An isoleucine on one helix of the target, a DUF6924 domain-containing protein from Aureobasidium, lay among the nonpolar side chains of a 64-residue minibinder.

Target sequence: MSSTRELAETLPLYPPDPTGGNAHDSQHSSWAAYSLAPLKEGDQERLLDDLNTGDWTTGQCILATQPDFSGRTLRDIYDHHIEASKEDNEMHPHFIIVADQEDWDTNGVLLVYLYASRSLSPPDDDDYDDESVVGVLRCGVEMVDSICCNLEIANMNWEEFKEEEQRDWGGEDHETNPRYSKYNFKTGELN

Starting binder sequence: NAFIYAFILNGEPLAQAQEALSTVDNMSPEEKEALKEELTEMGEETDDLKVRARIRVAYKRASR

Predicted complex (target, then binder):
């Protein structure tokens, strides 16, 4: 079973280029979820139910069961999602939910977000738009829908959820993108 | 109305934030244009990054 760090290392550092493209200005209704863990029959329904029963959610998660990604990489899901979201306007292109482990009740799920900030400080206004990176966050299965909602509308930001991740999931296995989102909460420094 | 400005300035619990944004979706074209002018002015007057991000969200909703 791969650590969060090992999974995140497969991802590109920067989101696909359409900077400022149409992907920022659409009304999407769903967050797509995928599984790297093998799922038995009945597990798909249970995972989808668990994703959509959070106190804060509108039930916007969908589960993509084809192709089967079990035992593959986070990059394989990422590359698939980029293309699938172009063909399905209801599937939000910027949020990718991944059940990386079979016991998601205990181990949570991963959220891949294409436009995570690398900085906790206010940016200089001339250069801020170029600092988004592909980020990875571990969270409870019951929380991920609301996290996507909050990020989409800017009600809360990526850094606030990374701070929560450190409190709830702390440790080396829960580090995010190792190059750009690897924030060391113990020292307050990028590694 | 007052709900959208509260969301922009402070954030809200998620359900209230979504309700505030739905009021923008339901505005007339004239109301949307007036809101966009106000949002532009607000954006010029603040350096708070969270407020600016929420202004951009509201502006995009009013532009649909």
């Amino acid at each position: 079973m791969s650590s969060t760090r090992e999974l995140a290392e497969t991802l590109p550092l920067y989101p696909p280029d359409p900077t400022g493209g149409n992907a920022h200005d659409s009304q999407h209704s769903s967050w797509a979820a995928y599984s790297l863990a093998p799922l038995k029959e009945g597990d798909q329904e249970r995972l989808l139910d668990d994703l959509n029963t959070g106190d804060w959610t509108t039930g916007q998660c969908i589960l993509a069961t084809q192709p089967d990604f079990s035992g593959r990489t986070l990059r394989d899901i990422y590359d698939h999602h980029i293309e699938a979201s172009k063909e399905d306007n209801e599937m939000h292109p910027h949020f990718i939910i991944v059940a990386d482990q079979e016991d998601w009740d205990t181990n949570g799920v991963l959220l891949v977000y294409l436009y995570a900030s690398r900085s906790l400080s206010p940016p200089d206004d001339d250069d801020y738009d170029d600092e988004s990176v592909v980020g990875v966050l571990r969270c409870g299965v019951e929380m991920v829908d609301s996290i996507c909602c909050n990020l989409e509308i800017a009600n809360m930001n990526w850094e606030e959820f990374k701070e929560e991740e450190q409190r709830d999931w702390g440790g080396e296995d829960h580090e995010t993108n190792p190059r750009y989102s690897k924030y060391n909460f113990k020292t307050g420094e990028l590694n | 109305n007052a709900f959208i400005y509260a969301f922009i300035l402070n954030g809200e619990p998620l359900a209230q934030a979504q309700e505030a944004l739905s009021t923008v979706d339901n505005m007339s074209p004239e109301e949307k244009e007036a809101l966009k002018e106000e949002l532009t002015e607000m954006g010029e007057e603040t350096d708070d990054l969270k407020v600016r991000a929420r202004i951009r969200v509201a502006y995009k909703r009013a532009s649909r």

This residue, target I153, met binder F7, L21 and V57. Each candidate was compared with the incumbent, the best design up to that point, and all mutations were in the binder. Every gain, loss or lack of change described here, like every structure, was computed rather than measured.

The first candidate, L14G/L49V, replaced a helix 2 leucine that rested on target S146, C149 and N150, and a helix 4 leucine with no consistent target contact. It was predicted to bind far worse, and no reliable complex emerged. Loss of the L14 side chain was a plausible cause, although the mutations were not separated.

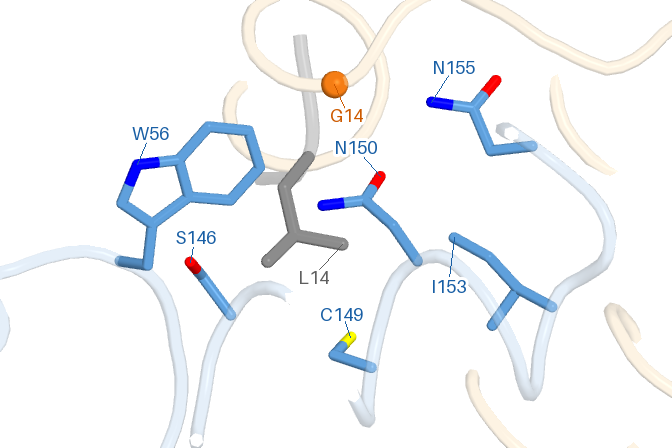
L14G beside target S146, C149 and N150, with the old side chain in gray, the new residue in orange and target residues in blue. Here and below, any dashes link polar atoms that lie close in one sampled model; only those that persist from model to model count as bonds in the text.

V57I added one carbon to the helix 4 valine lying against target I153. The mutation was expected to hurt, and the binder's placement became uncertain. There may have been little spare room against the target isoleucine.

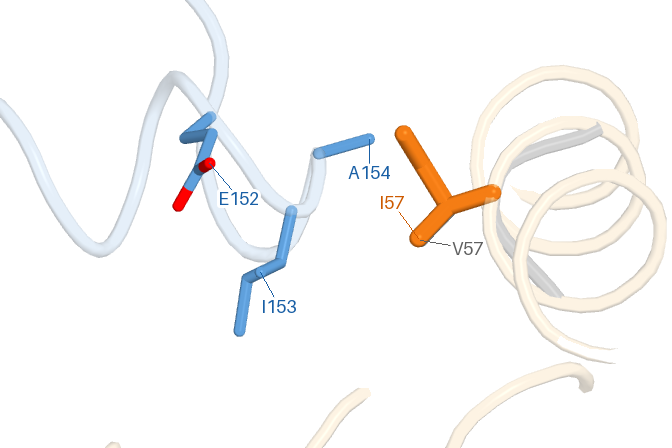
V57I laid onto the incumbent's pose, near target E152, I153 and A154.

G11S gave a side chain to a loop glycine that only grazed target N155. The result was a far poorer predicted binder with no dependable pose. So faint a contact explained little, but the loop may have needed a backbone conformation that favors glycine.

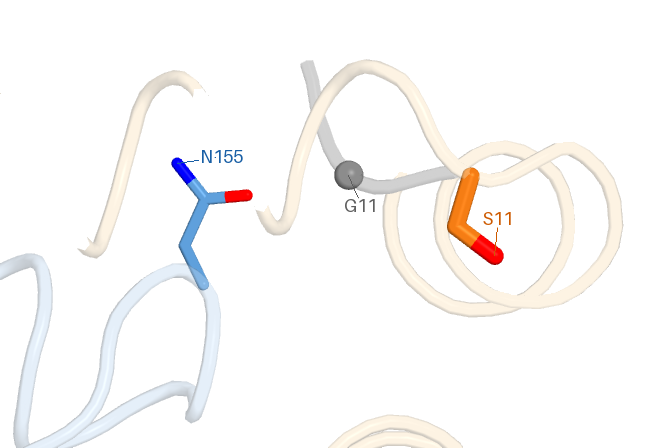
G11S laid onto the incumbent's pose, near target N155.

R54S shortened a helix 4 arginine that leaned on target A154 and hydrogen-bonded to its backbone. This candidate was predicted to bind much worse and could not be placed reliably. Serine was probably too short to reach that backbone.

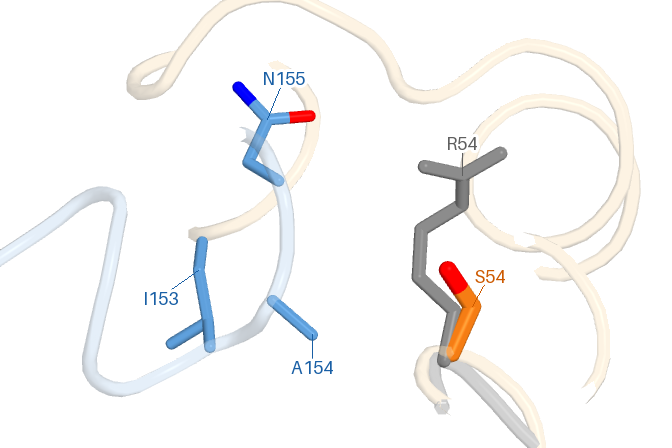
R54S laid onto the incumbent's pose, near target I153, A154 and N155.

L14K/R61K substituted lysine both for the leucine covering target S146, C149 and N150 and for a helix 4 arginine that brushed target I153. The pair was expected to hurt greatly, and the new contacts were unresolved. Partly burying a charge at position 14 may have been costly, though R61K could have contributed.

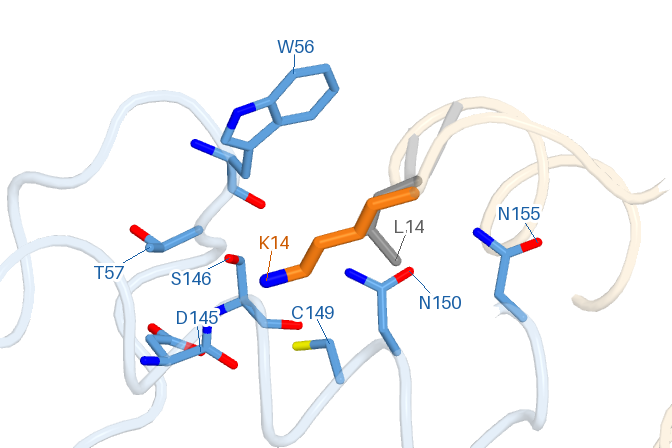
L14K laid onto the incumbent's pose, near target S146, C149 and N150.

F7Y/R54N added a hydroxyl to the helix 1 ring seated on target I153 and N155, and replaced the arginine bonded to target A154. It gave a much poorer predicted binder of uncertain orientation. Losing the arginine might have sufficed, as with R54S, so the effect of tyrosine remained unknown.

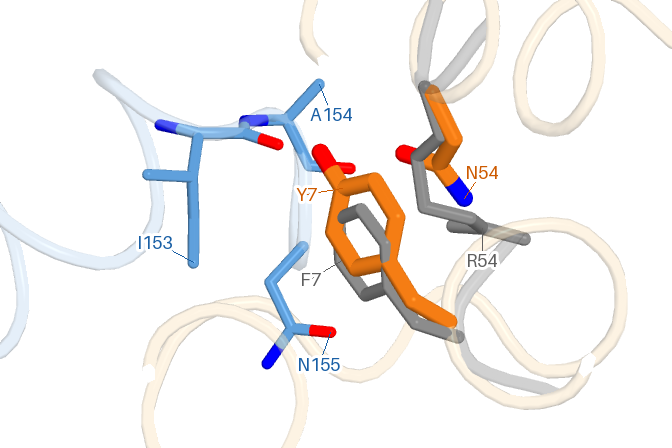
F7Y/R54N laid onto the incumbent's pose, near target I153, A154 and N155.

In L14S/A53E, the leucine against target S146, C149 and N150 became serine, and a helix 4 alanine at the edge of target A154 became glutamate. The candidate was predicted to bind far worse and had no settled pose. Lost nonpolar contact, a crowded new charge, or both could have been responsible.

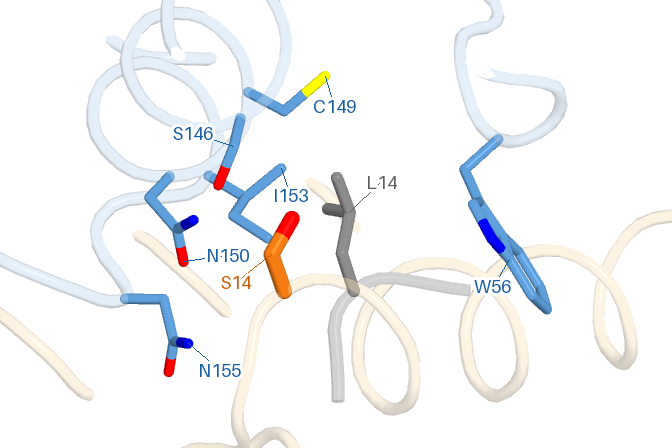
L14S beside target S146, C149 and N150.

P13N exchanged a loop proline in slight contact with target N155. It was expected to hurt substantially, and no trustworthy interface was obtained. Because proline restricts the backbone, it may have positioned neighboring binder E12 for its backbone hydrogen bond to target N155.

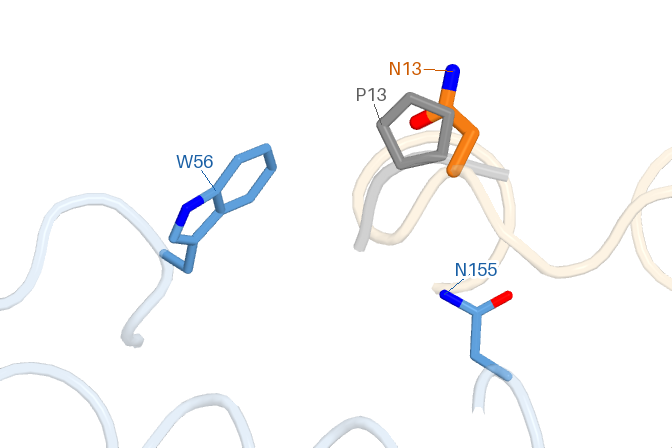
P13N laid onto the incumbent's pose, near target W56 and N155.

Q18N/R54T shortened a helix 2 glutamine that skimmed target T58, Q60, C149 and I153, along with the arginine at target A154. A far poorer predicted binder resulted, its contacts undefined. Threonine presumably lacked the reach of arginine, while the role of Q18N was not isolated.

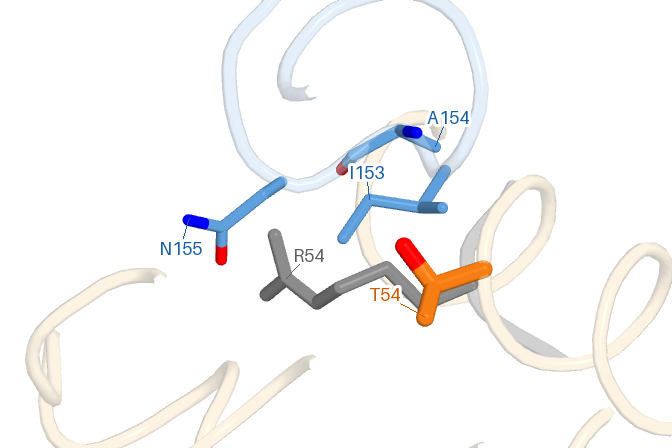
R54T laid onto the incumbent's pose, near target I153, A154 and N155.

R54E reversed the charge of the side chain bonded to the target A154 backbone. It was predicted to bind much worse, with no convincing placement. A carboxylate cannot donate a hydrogen bond to a backbone carbonyl. Since neutral replacements had also fared badly, the absence of arginine seemed a more general explanation than negative charge.

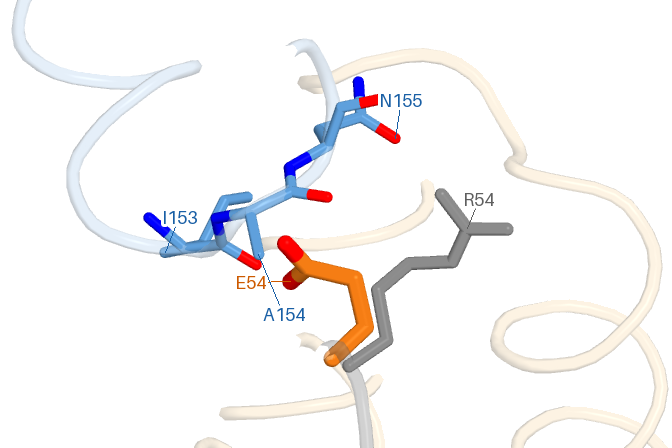
R54E laid onto the incumbent's pose, near target I153, A154 and N155.

L14H/R64I altered the leucine over target S146, C149 and N150 and the terminal arginine resting on target Q27. Together the mutations were expected to hurt severely, and the complex was poorly defined. Histidine may have been too polar or differently shaped to substitute for leucine, but R64I also replaced a contacting residue. The starting design remained the incumbent.

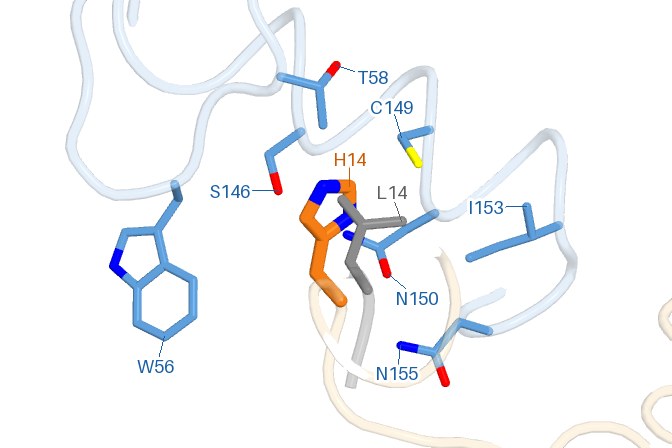
L14H beside target S146, C149 and N150.

G43W put a large aromatic side chain on helix 3, where glycine had made no persistent target contact. This candidate was predicted to bind far better and became the incumbent. The tryptophan lay against target loop residues S121, P122 and P123. Elsewhere, binder R56 gained contact with target S119, and binder Y59 with target P123 and D124. Proline rings pair well with aromatic faces, so the indole probably anchored a second patch of interface.

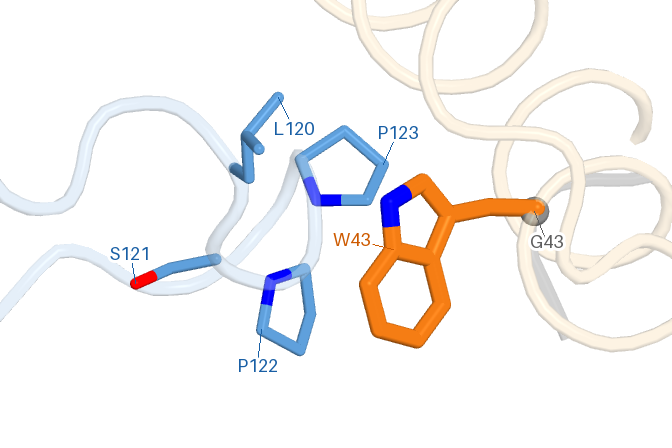
G43W beside target L120, S121, P122 and P123, with the old binder laid onto the new pose.

With W43 retained, K60L replaced a helix 4 lysine that now rested on target A23. It produced a far poorer predicted binder and was not kept. The leucine met target H24, and binder R56 lost its contact with target S119. A flexible, charged side chain may have suited this polar region better, although the contacts did not explain the size of the loss.

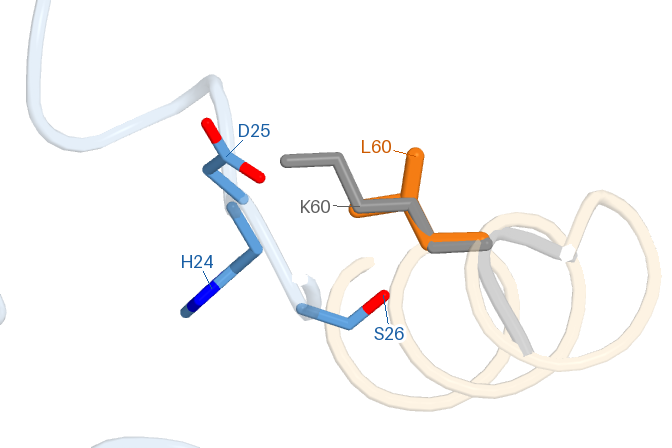
K60L beside target H24, D25 and S26, with the old binder laid onto the new pose.

A53L enlarged the alanine that lightly touched target A154. The mutation was expected to hurt greatly and was dropped. Leucine made only marginal contact with target A154 and N157. Together with the earlier candidate containing A53E, this suggested a need for a small residue, though the contacts themselves gave no clear cause.

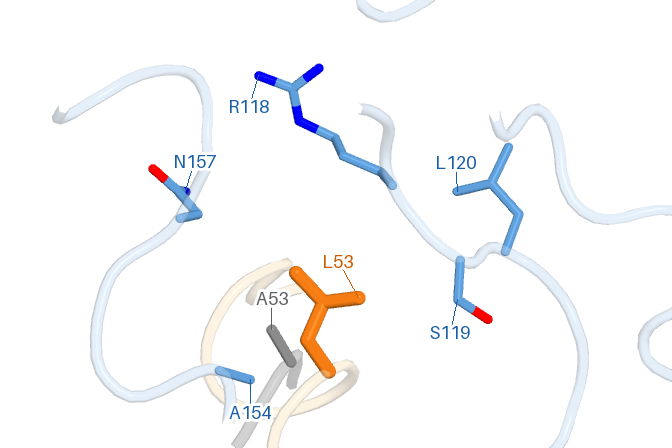
A53L beside target R118, S119, L120, A154 and N157.

E12M/T40L changed the loop glutamate whose backbone bonded to target N155 and a helix 3 threonine that just reached target P123 and D124. The pair was expected to help, and both mutations joined W43 in the incumbent. M12 preserved the backbone bond, while L40 settled against target P123 and D124. Fuller coverage of that loop was a plausible reason, but neither mutation was tried alone. Binder R56 lost target S119 here too, suggesting that this contact was dispensable.

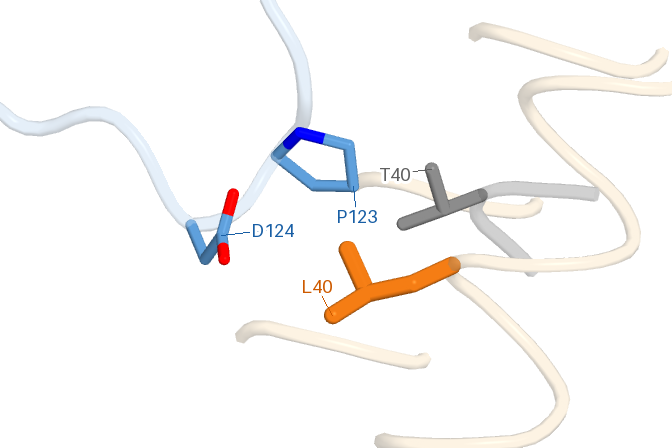
T40L beside target P123 and D124.

Q18L placed a nonpolar side chain where glutamine had glanced off target T58, C149 and I153. The candidate was predicted to bind about as well as the incumbent, which stayed. Leucine made closer contact with target C149 and I153, binder W43 reached target S119, and binder R56 hydrogen-bonded to the target R118 backbone. Why these additions brought no advantage was unclear.

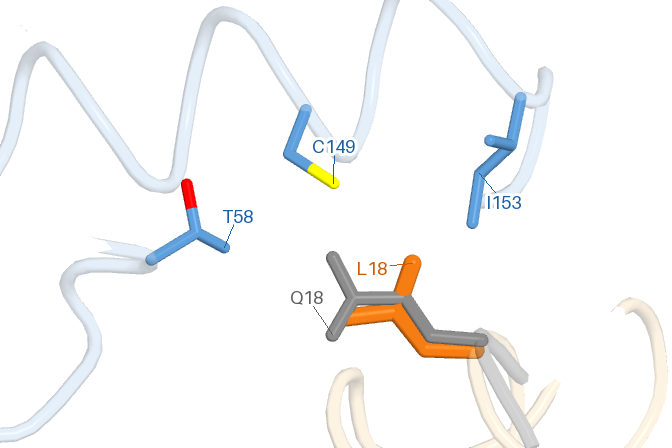
Q18L beside target T58, C149 and I153.

Q18K introduced a positive charge in place of the same loosely contacting glutamine. It was expected neither to help nor to hurt and was not adopted. Lysine only skirted target T58, Q60, C149 and I153, consistent with a peripheral position that tolerated varied chemistry.

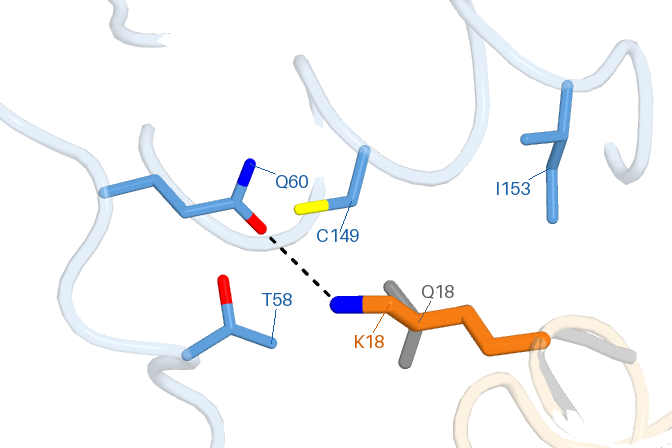
Q18K beside target T58, Q60, C149 and I153.

The best design overall carried E12M/T40L/G43W. It was predicted to bind far better than the starting design, with a confidently modelled interface.

Final binder sequence: NAFIYAFILNGMPLAQAQEALSTVDNMSPEEKEALKEELLEMWEETDDLKVRARIRVAYKRASR

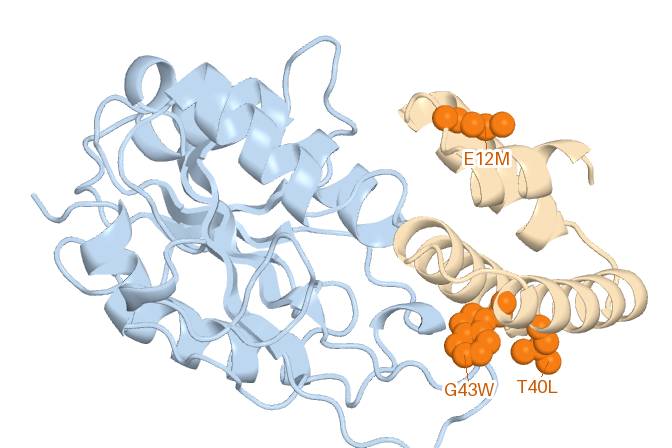
The final complex, with the target in pale blue, the binder in pale orange and the E12M, T40L and G43W side chains as orange spheres.

Taken together, the predictions favored a binder that covered two patches. At the first, nonpolar F7, L21 and V57 surrounded target I153, and L14 covered target S146, C149 and N150. Polar contacts bordered them: binder R54 hydrogen-bonded to the backbone of target A154 and N155, the backbone of binder residue 12 bonded to target N155, and binder K50 formed a salt bridge with target E160. At the second, the target loop from L120 to D124, the predictions favored aromatic and aliphatic side chains, most clearly tryptophan at binder position 43, accompanied by L40 and Y59.

They disfavored replacing binder R54, enlarging A53 or V57, altering the loop at G11 or P13, and exchanging K60 for leucine. Small or polar residues at position 14 also appeared unfavorable, although each came with a second mutation. Position 18 was more permissive, with similar predicted binding for glutamine, leucine and lysine.